# Side-chain mutations in a minibinder against a bacterial Rieske domain-containing protein

The surface this binder covers is made almost entirely of loops. A phenylalanine and a histidine sit side by side there, with an isoleucine, an alanine and a proline adding nonpolar surface. A glutamine, several acidic side chains and exposed backbone offer polar partners. The target is a bacterial Rieske domain-containing protein, possibly a single domain of it, and the binder is a helical minibinder of 93 residues.

Target sequence: MFKKVLFFISLVLFFACAENNLPANCLRQFPVSLSTDLNNPQLINVQTPGGFANLTGGAKGIFLFNINGSEFVAFDKLCPQNDCNSPMTFEKGTVLKCSCDESEYSVHFGGAPQTDDFECPARQYKVTKSGSSIRISNF

Starting binder sequence: SLHMIKRNFRIIKILFKKGKFSETIKMQVKDLRLIYRQMPGNKRIVKLVNILLKDLKITKKLLKKGLLKKVRKKIKRTIRNQDVLVKMVAANA

Structure prediction before any mutation:
Amino acid sequence: MFKKVLFFISLVLFFACAENNLPANCLRQFPVSLSTDLNNPQLINVQTPGGFANLTGGAKGIFLFNINGSEFVAFDKLCPQNDCNSPMTFEKGTVLKCSCDESEYSVHFGGAPQTDDFECPARQYKVTKSGSSIRISNF
Amino acid sequence: SLHMIKRNFRIIKILFKKGKFSETIKMQVKDLRLIYRQMPGNKRIVKLVNILLKDLKITKKLLKKGLLKKVRKKIKRTIRNQDVLVKMVAANA
């Protein structure tokens, strides 16, 4: 009895997590692991809140953004729902925009689409900071 | 508690599906205030709570003007943003 209840709960959690996180049509992201340092002169503009840098890597480049002076977010610049040749551009100080379909994605809300009829978020990477060292990964 | 925050967010989605926009906005505000009380020292979460509260204030004004198509679109967007915030709270709990 107790083992059957645990198995059923585990099965429900599995389906709920898989089905509720992403629509089936979202473009998949590649494995990414890169390291950089805030003392790199090329990252000078990312050291202030609202500042950013464009890094090589991922499918169409990686957008690194300073949320609040100490926390950073990173996104792939590949359009989440269309295989657009052009990388997304940073607009209005708050969104990444896909030129192929005009969709916009909030850098503050984990890449959530801000445009009607879009369901797939911008691809976010984990950013960990140790001193001035920055690691960007999805594994 | 995190359980209450998640439960209220499920209620928000149900109210929105039923077209109960005023009730949806009220429950969103209630759940955002619970998030703030849970994590008042988390500057990132507090900033996101305040952004959503401002958006909902604007949405409430549009509802008073009877602009229901705009209201529906804005609530749908704020629910997506609030879903991300609830997940951030869960990850930091």
């Amino acid at each position: 009895m107790f083992k059957k209840v645990l198995f059923f709960i585990s099965l429900v959690l599995f389906f709920a997590c898989a089905e509720n996180n992403l629509p089936a049509n979202c473009l998949r992201q590649f494995p990414v692991s890169l390291s950089t340092d805030l003392n790199n002169p090329q990252l000078i503009n990312v050291q202030t809140p609202g500042g950013f840098a464009n890094l090589t890597g991922g499918a169409k480049g990686i957008f690194l953004f300073n949320i609040n002076g100490s926390e950073f977010v990173a996104f792939d610049k590949l359009c989440p729902q269309n295989d657009c040749n052009s990388p997304m551009t940073f607009e209005k100080g708050t969104v990444l925009k896909c030129s192929c379909d005009e969709s916009e994605y909030s850098v503050h809300f984990g890449g959530a689409p801000q445009t009607d009829d879009f369901e797939c978020p911008a691809r976010q990477y984990k950013v960990t900071k140790s001193g001035s060292s920055i690691r960007i990964s999805n594994f | 508690s995190l359980h209450m925050i998640k439960r209220n967010f499920r209620i928000i989605k149900i109210l929105f599906k039923k077209g109960k926009f005023s009730e949806t906005i009220k429950m969103q505000v209630k759940d955002l205030r619970l998030i703030y009380r849970q994590m008042p020292g988390n500057k990132r979460i507090v900033k996101l709570v305040n952004i959503l509260l401002k958006d909902l204030k604007i949405t409430k004004k549009l509802l008073k003007k009877g602009l229901l198509k705009k209201v529906r679109k804005k609530i749908k967007r704020t629910i997506r943003n609030q879903d991300v915030l609830v997940k951030m709270v869960a990850a930091n709990a």

All structures and binding effects described here are predictions, and none has been measured.

The starting design meets the target with its third and fourth helices. On helix 3, R44 lies against target E71, L48 against target H108 and F109, and I51 and L52 against target F109. On helix 4, N81 and V84 also touch target F109, R77 and N81 hydrogen-bond to target Q114, and K73 rests on target D116. Binder R80 lies along target P113, hydrogen-bonds to the backbone of target F118 and forms a salt bridge with target E119.

Each trial makes one mutation in the baseline, which is the best design up to that point.

## Trial 1: K47->M

With K47->M, the binder is predicted to hold the target much more tightly. The lysine, on helix 3, only grazes target I67 and H108, whereas methionine settles against H108. Binder R80 also gains contact with target A112. A flexible, uncharged side chain probably suits this spot because it can cover the histidine ring without the cost of drawing a charge out of water. The variant becomes the baseline.

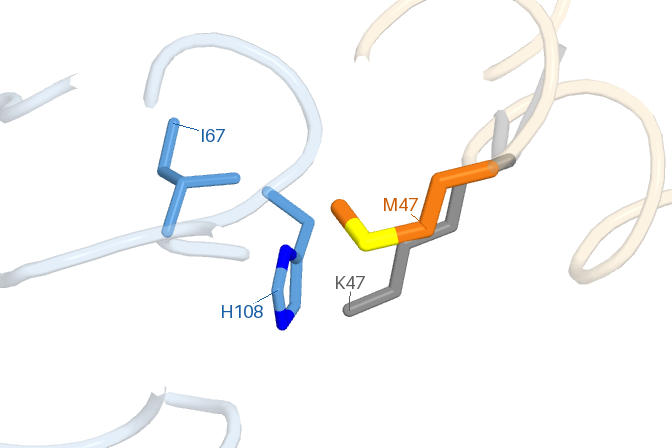
K47->M beside target I67 and H108, with the old side chain in gray, the new one in orange and target residues in blue. In every panel, a dashed line is a polar contact in that particular model; the text goes by what most predictions agree on, which may be fewer bonds.

## Trial 2: L48->F

Consider L48->F, which is predicted to worsen binding severely. The leucine, on helix 3, sits against target H108 and F109. The variant cannot be placed reliably on the target, so its contacts are unknown. A rigid ring may be hard to fit beside the target's own rings, though that is an inference. The baseline keeps L48.

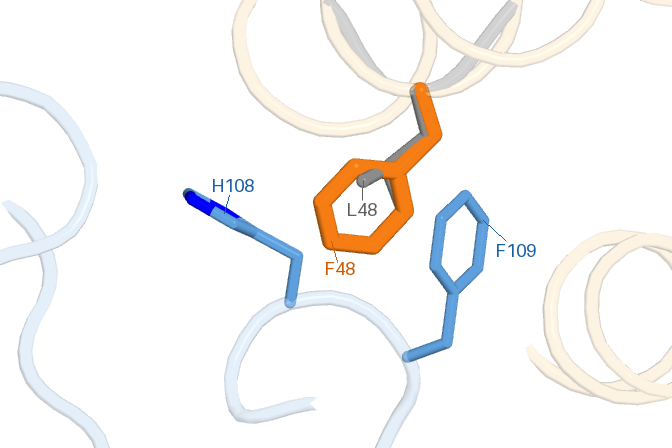
L48->F near target H108 and F109, with the variant superimposed on the baseline's pose.

## Trial 3: I51->M

Between the baseline and the I51->M variant, neither is predicted to be clearly the better binder. Isoleucine at this helix 3 position touches target F109, and methionine keeps that contact while reaching target H108 as well. Either hydrophobic side chain appears adequate, and the longer reach brings no evident benefit. I51 stays.

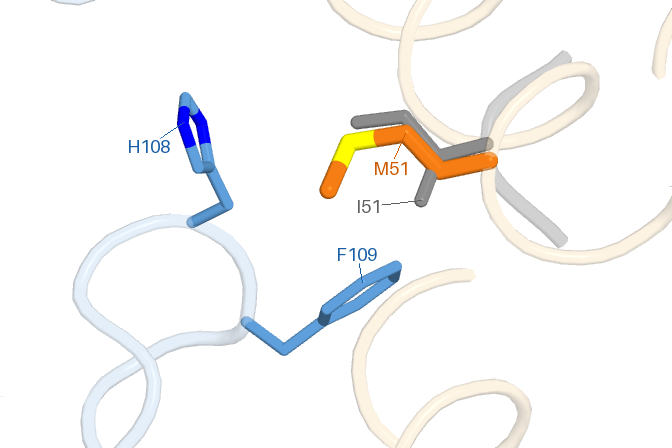
I51->M with target H108 and F109.

## Trial 4: K74->E

From what the model says, K74->E likely enhances binding. Neither lysine nor glutamate at this helix 4 position makes a lasting contact with the target. The changes appear elsewhere: binder I51 now meets target H108, and binder R77 gains a hydrogen bond to target Q114.

The effect is presumably indirect. Helix 4 is rich in lysine and arginine, so a glutamate could ease repulsion among them and steady the helix, but the contacts do not establish this. E74 joins M47 in the baseline.

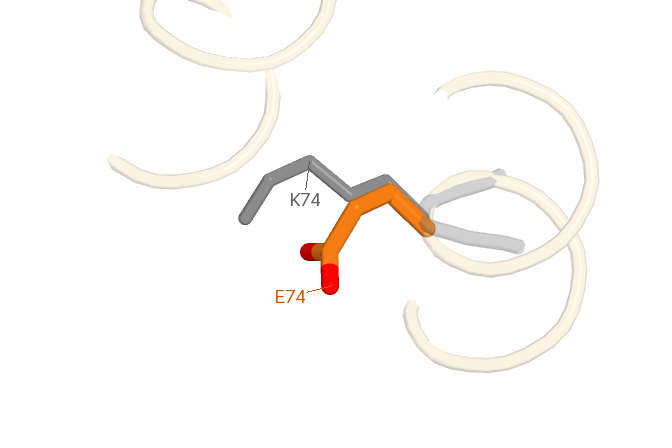
K74->E on the binder, with no target residue near enough to be drawn.

## Trial 5: K76->H

The K76->H variant's predicted engagement with the target remains steady. The lysine, on helix 4, only skims target D116, while histidine forms a hydrogen bond to it. Meanwhile binder I51 loses contact with target H108. The changes may offset each other, or a hydrogen bond at the edge of the interface may be worth little where water competes for it. The mutation is not carried forward.

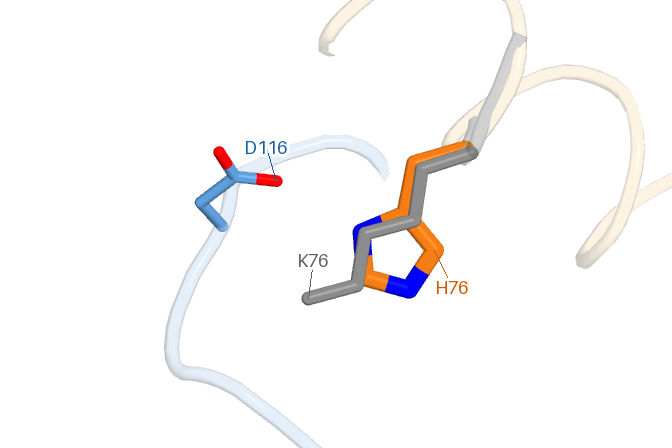
K76->H with target D116.

## Trial 6: L48->G

With L48->G, the binder is predicted to hold the target about as well as the baseline does. The leucine's contacts with target H108 and F109 shrink to a faint brush of glycine against F109. Glycine also tends to destabilize helices, so the tolerance is notable. It suggests that the leucine adds little on balance, perhaps because neighboring binder residues already cover target F109. The baseline is unchanged.

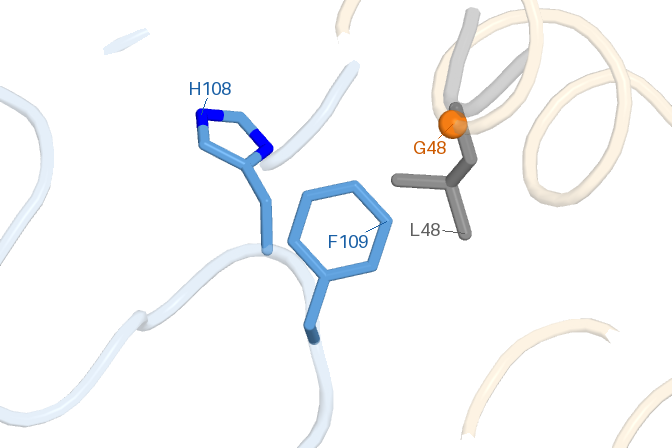
L48->G with target H108 and F109.

## Trial 7: M47->W

Consider M47->W, which is expected to weaken binding. In the current baseline, the methionine lies against both target I67 and H108. Tryptophan keeps H108 but gives up close contact with I67, and a gained contact between binder K73 and target D116 does not compensate. The broad, rigid indole probably follows this surface less well than a flexible chain does. M47 stays.

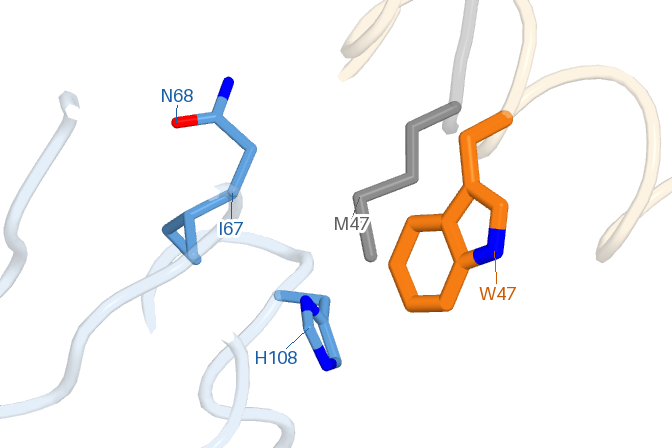
M47->W with target I67, N68 and H108.

## Trial 8: V84->F

Of the baseline and the V84->F variant, neither comes out ahead in predicted binding. Valine at this helix 4 position touches target F109, and phenylalanine extends that contact to target G110. Elsewhere, binder M47 comes away from target I67. There seems to be room for a ring here, although the added contact may be balanced by the loss on helix 3. The baseline keeps V84.

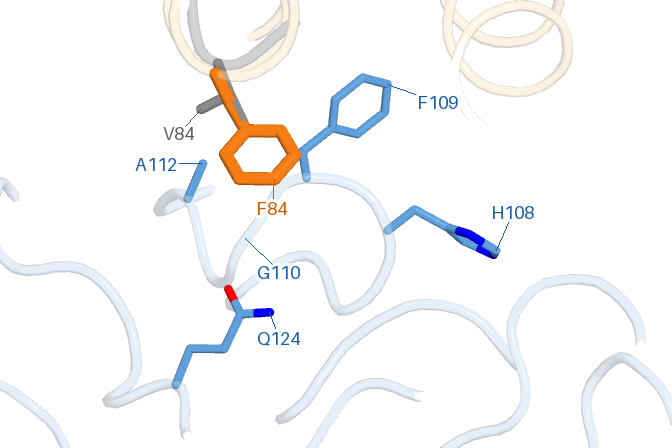
V84->F with target H108, F109, G110, A112 and Q124.

## Trial 9: V84->L

According to the model, V84->L likely diminishes binding. Leucine retains the valine's contact with target F109 and adds target A112, so the contacts do not explain the decline. Size alone cannot explain it either, since the larger phenylalanine is tolerated. Leucine's particular branching may fit less comfortably. The mutation is set aside.

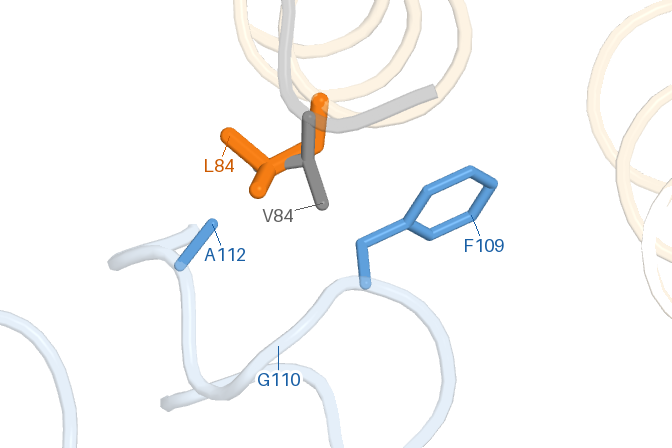
V84->L with target F109, G110 and A112.

## Trial 10: R80->D

The R80->D variant's predicted engagement with the target fades sharply. The arginine reaches from helix 4 across target A112 and P113 and hydrogen-bonds to the backbone of target F118. Aspartate scarcely reaches A112 and P113 and loses the hydrogen bond. Binder M47 and I51 also both part from target H108.

Aspartate is short and cannot donate a hydrogen bond to a backbone carbonyl. Its negative charge is probably also unwelcome near target D116 and E119. R80 stays.

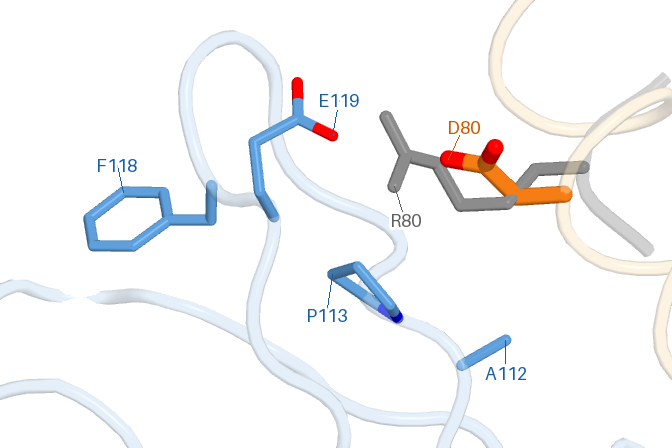
R80->D with target A112, P113, F118 and E119.

## Trial 11: N81->Y

With N81->Y, the binder is predicted to hold the target far more loosely. The asparagine, on helix 4, rests against target F109 and hydrogen-bonds to target Q114. Tyrosine does both and also touches target S106 and A112. However, binder I51 loses target H108, and binder R77 loses its hydrogen bond to target Q114. The large ring may be making room for itself at its neighbors' expense. The baseline keeps N81.

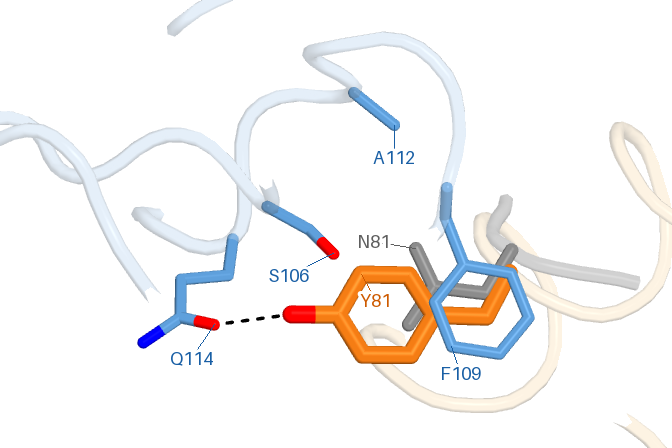
N81->Y with target S106, F109, A112 and Q114.

## Trial 12: N81->S

Consider N81->S, which greatly worsens computed binding. Like asparagine, serine touches target F109 and hydrogen-bonds to target Q114, so the contacts alone do not account for the loss. With both a larger and a smaller polar residue faring badly, the position probably depends on the specific length and geometry of the asparagine amide. N81 is retained.

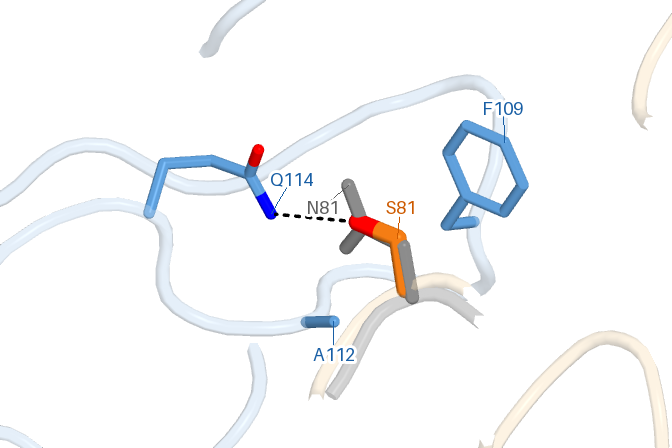
N81->S with target F109, A112 and Q114.

## Trial 13: R44->K

Between the baseline and the R44->K variant, the prediction favors neither. Arginine at this helix 3 position lies along target I67 and E71, and lysine does the same, although binder M47 loses contact with target H108. Both residues offer a long aliphatic stem and a positive tip near the target's glutamate, which may be why they are interchangeable. The baseline keeps R44.

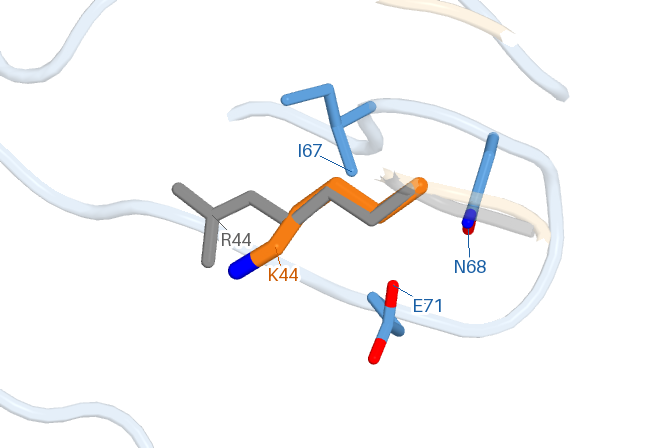
R44->K with target I67, N68 and E71, with the old binder superimposed on the new pose.

## Trial 14: R77->Y

From what the model says, R77->Y likely diminishes binding by a wide margin. The arginine, on helix 4, lies against target Q114 and hydrogen-bonds to it. Tyrosine still touches Q114 and adds target T115, but its hydrogen bonds go to the backbone and side chain of target D116.

The new bonds apparently do not replace what arginine supplies. That could be the bond to target Q114, a positive charge beside an acidic loop, or both, and this trial does not separate them. R77 stays.

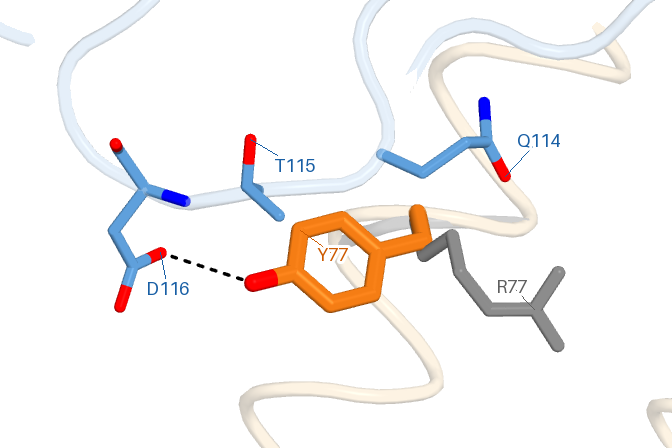
R77->Y with target Q114, T115 and D116, with the old binder superimposed on the new pose.

## Trial 15: K73->R

The K73->R variant's engagement with the target is expected to remain steady. In the current baseline, this helix 4 lysine makes only glancing contact with target D116. Arginine rests more fully against it but forms no salt bridge. The charge is conserved, and closer contact at this edge seems to matter little. The mutation is not kept.

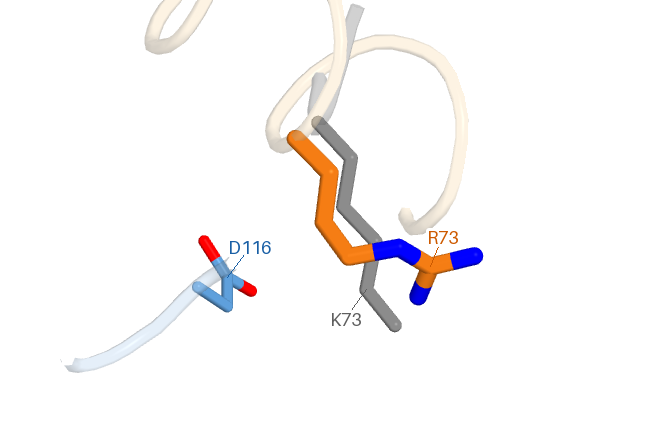
K73->R with target D116.

## Trial 16: M47->H

With M47->H, the binder is predicted to hold the target more loosely. Methionine fits against target I67 and H108, whereas the shorter, more polar histidine hardly reaches either. Taken with the lysine and tryptophan results, this suggests that the position needs a side chain that is both nonpolar and flexible. M47 remains in the baseline.

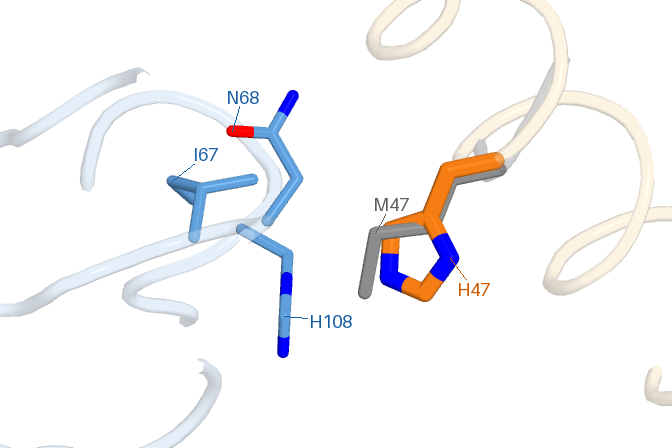
M47->H with target I67, N68 and H108.

## Trial 17: L48->F

Consider L48->F, now on the baseline carrying E74, where it is again predicted to worsen binding severely. This time the variant can be placed on the target. Phenylalanine keeps the leucine's contacts with target H108 and F109 and adds target I67, while binder M47 loses H108.

The ring may crowd this part of the interface. The lost methionine contact is not a sufficient explanation, since R44->K loses it too with no predicted penalty. L48 stays.

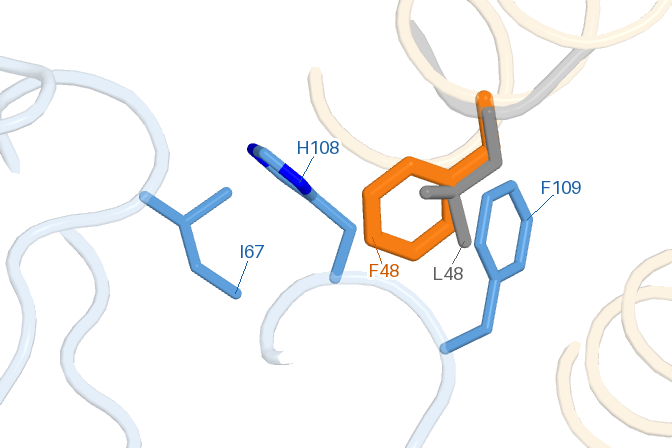
L48->F with target I67, H108 and F109.

## Trial 18: R80->K

Of the baseline and the R80->K variant, neither is computed to bind clearly better. Lysine gives up the arginine's contact with target A112 but still lies on target P113 and hydrogen-bonds to the backbone of target F118. Set beside the aspartate result, this points to a need for a long, positively charged hydrogen-bond donor, which either residue provides. The baseline keeps R80.

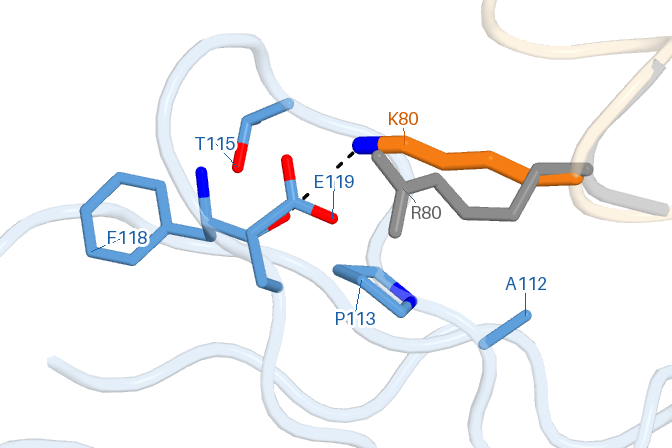
R80->K with target A112, P113, T115, F118 and E119.

## Trial 19: L48->R

According to the model, L48->R likely has little effect on binding. Where leucine sits against target H108 and F109, arginine touches F109, hydrogen-bonds to the backbone of H108 and forms a salt bridge with target E71. Binder R44 also gains a salt bridge with E71 but leaves target I67, and binder M47 leaves target H108.

Polar gains may roughly balance nonpolar losses. Arginine is large but can bend, which could explain why it is tolerated where phenylalanine is not. The baseline is unchanged.

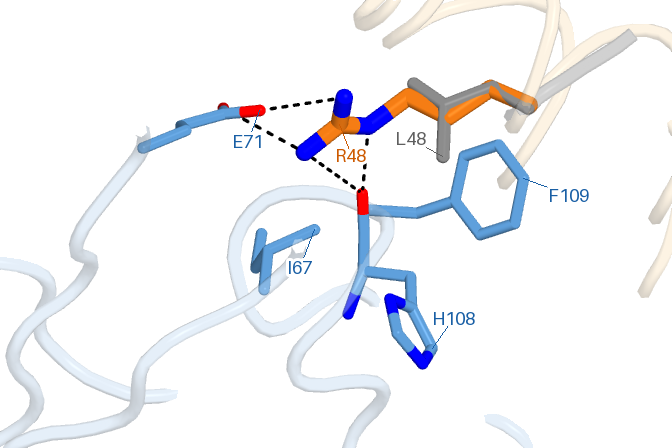
L48->R with target I67, E71, H108 and F109.

## The design with K47->M and K74->E

The best design in the series carries K47->M and K74->E. It is predicted to bind far better than the starting design, and its interface is modelled with confidence.

Final binder sequence: SLHMIKRNFRIIKILFKKGKFSETIKMQVKDLRLIYRQMPGNKRIVMLVNILLKDLKITKKLLKKGLLKKVRKEIKRTIRNQDVLVKMVAANA

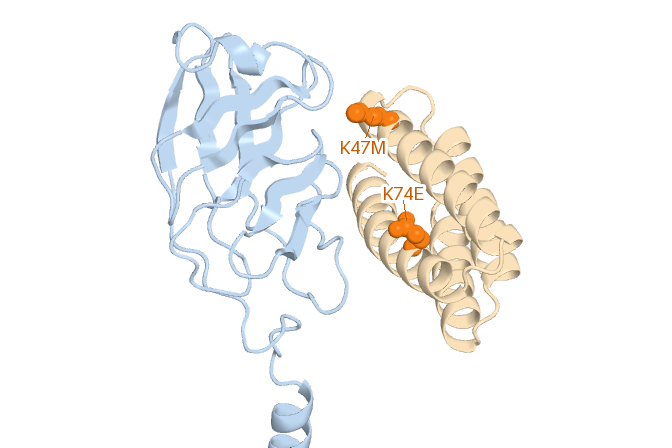
The whole final complex, with the target in pale blue, the binder in pale orange and the side chains from K47->M and K74->E as orange spheres.

## What this target wants from a binder

The predictions favor a binder that covers target I67, H108 and F109 with mostly nonpolar side chains and offers well-placed hydrogen bonds to the target loop from A112 to F118. Binder L48, I51, L52, N81 and V84 surround target F109, although the contribution of L52 is untested.

Helix 4 carries the polar contacts most sensitive to mutation. The predictions favor arginine at binder position 77 and asparagine at 81, both bonded to target Q114. At 80, either arginine or lysine can reach the backbone of target F118. Away from the interface, glutamate is preferred to lysine at binder position 74.

On helix 3, the favored residue at binder position 47 is methionine, a flexible, nonpolar partner for target I67 and H108. Other binder positions allow some freedom without predicted gain: lysine at 44, glycine or arginine at 48, methionine at 51, arginine at 73, histidine at 76 and phenylalanine at 84, each tried singly.

The predictions argue most strongly against phenylalanine at binder position 48, tyrosine at 77, aspartate at 80, and tyrosine or serine at 81. They also disfavor lysine, tryptophan or histidine at 47 and leucine at 84. Several of these touch more of the target than the residues they replace, so on this surface the predictions favor matching shape and chemistry over simply adding contact.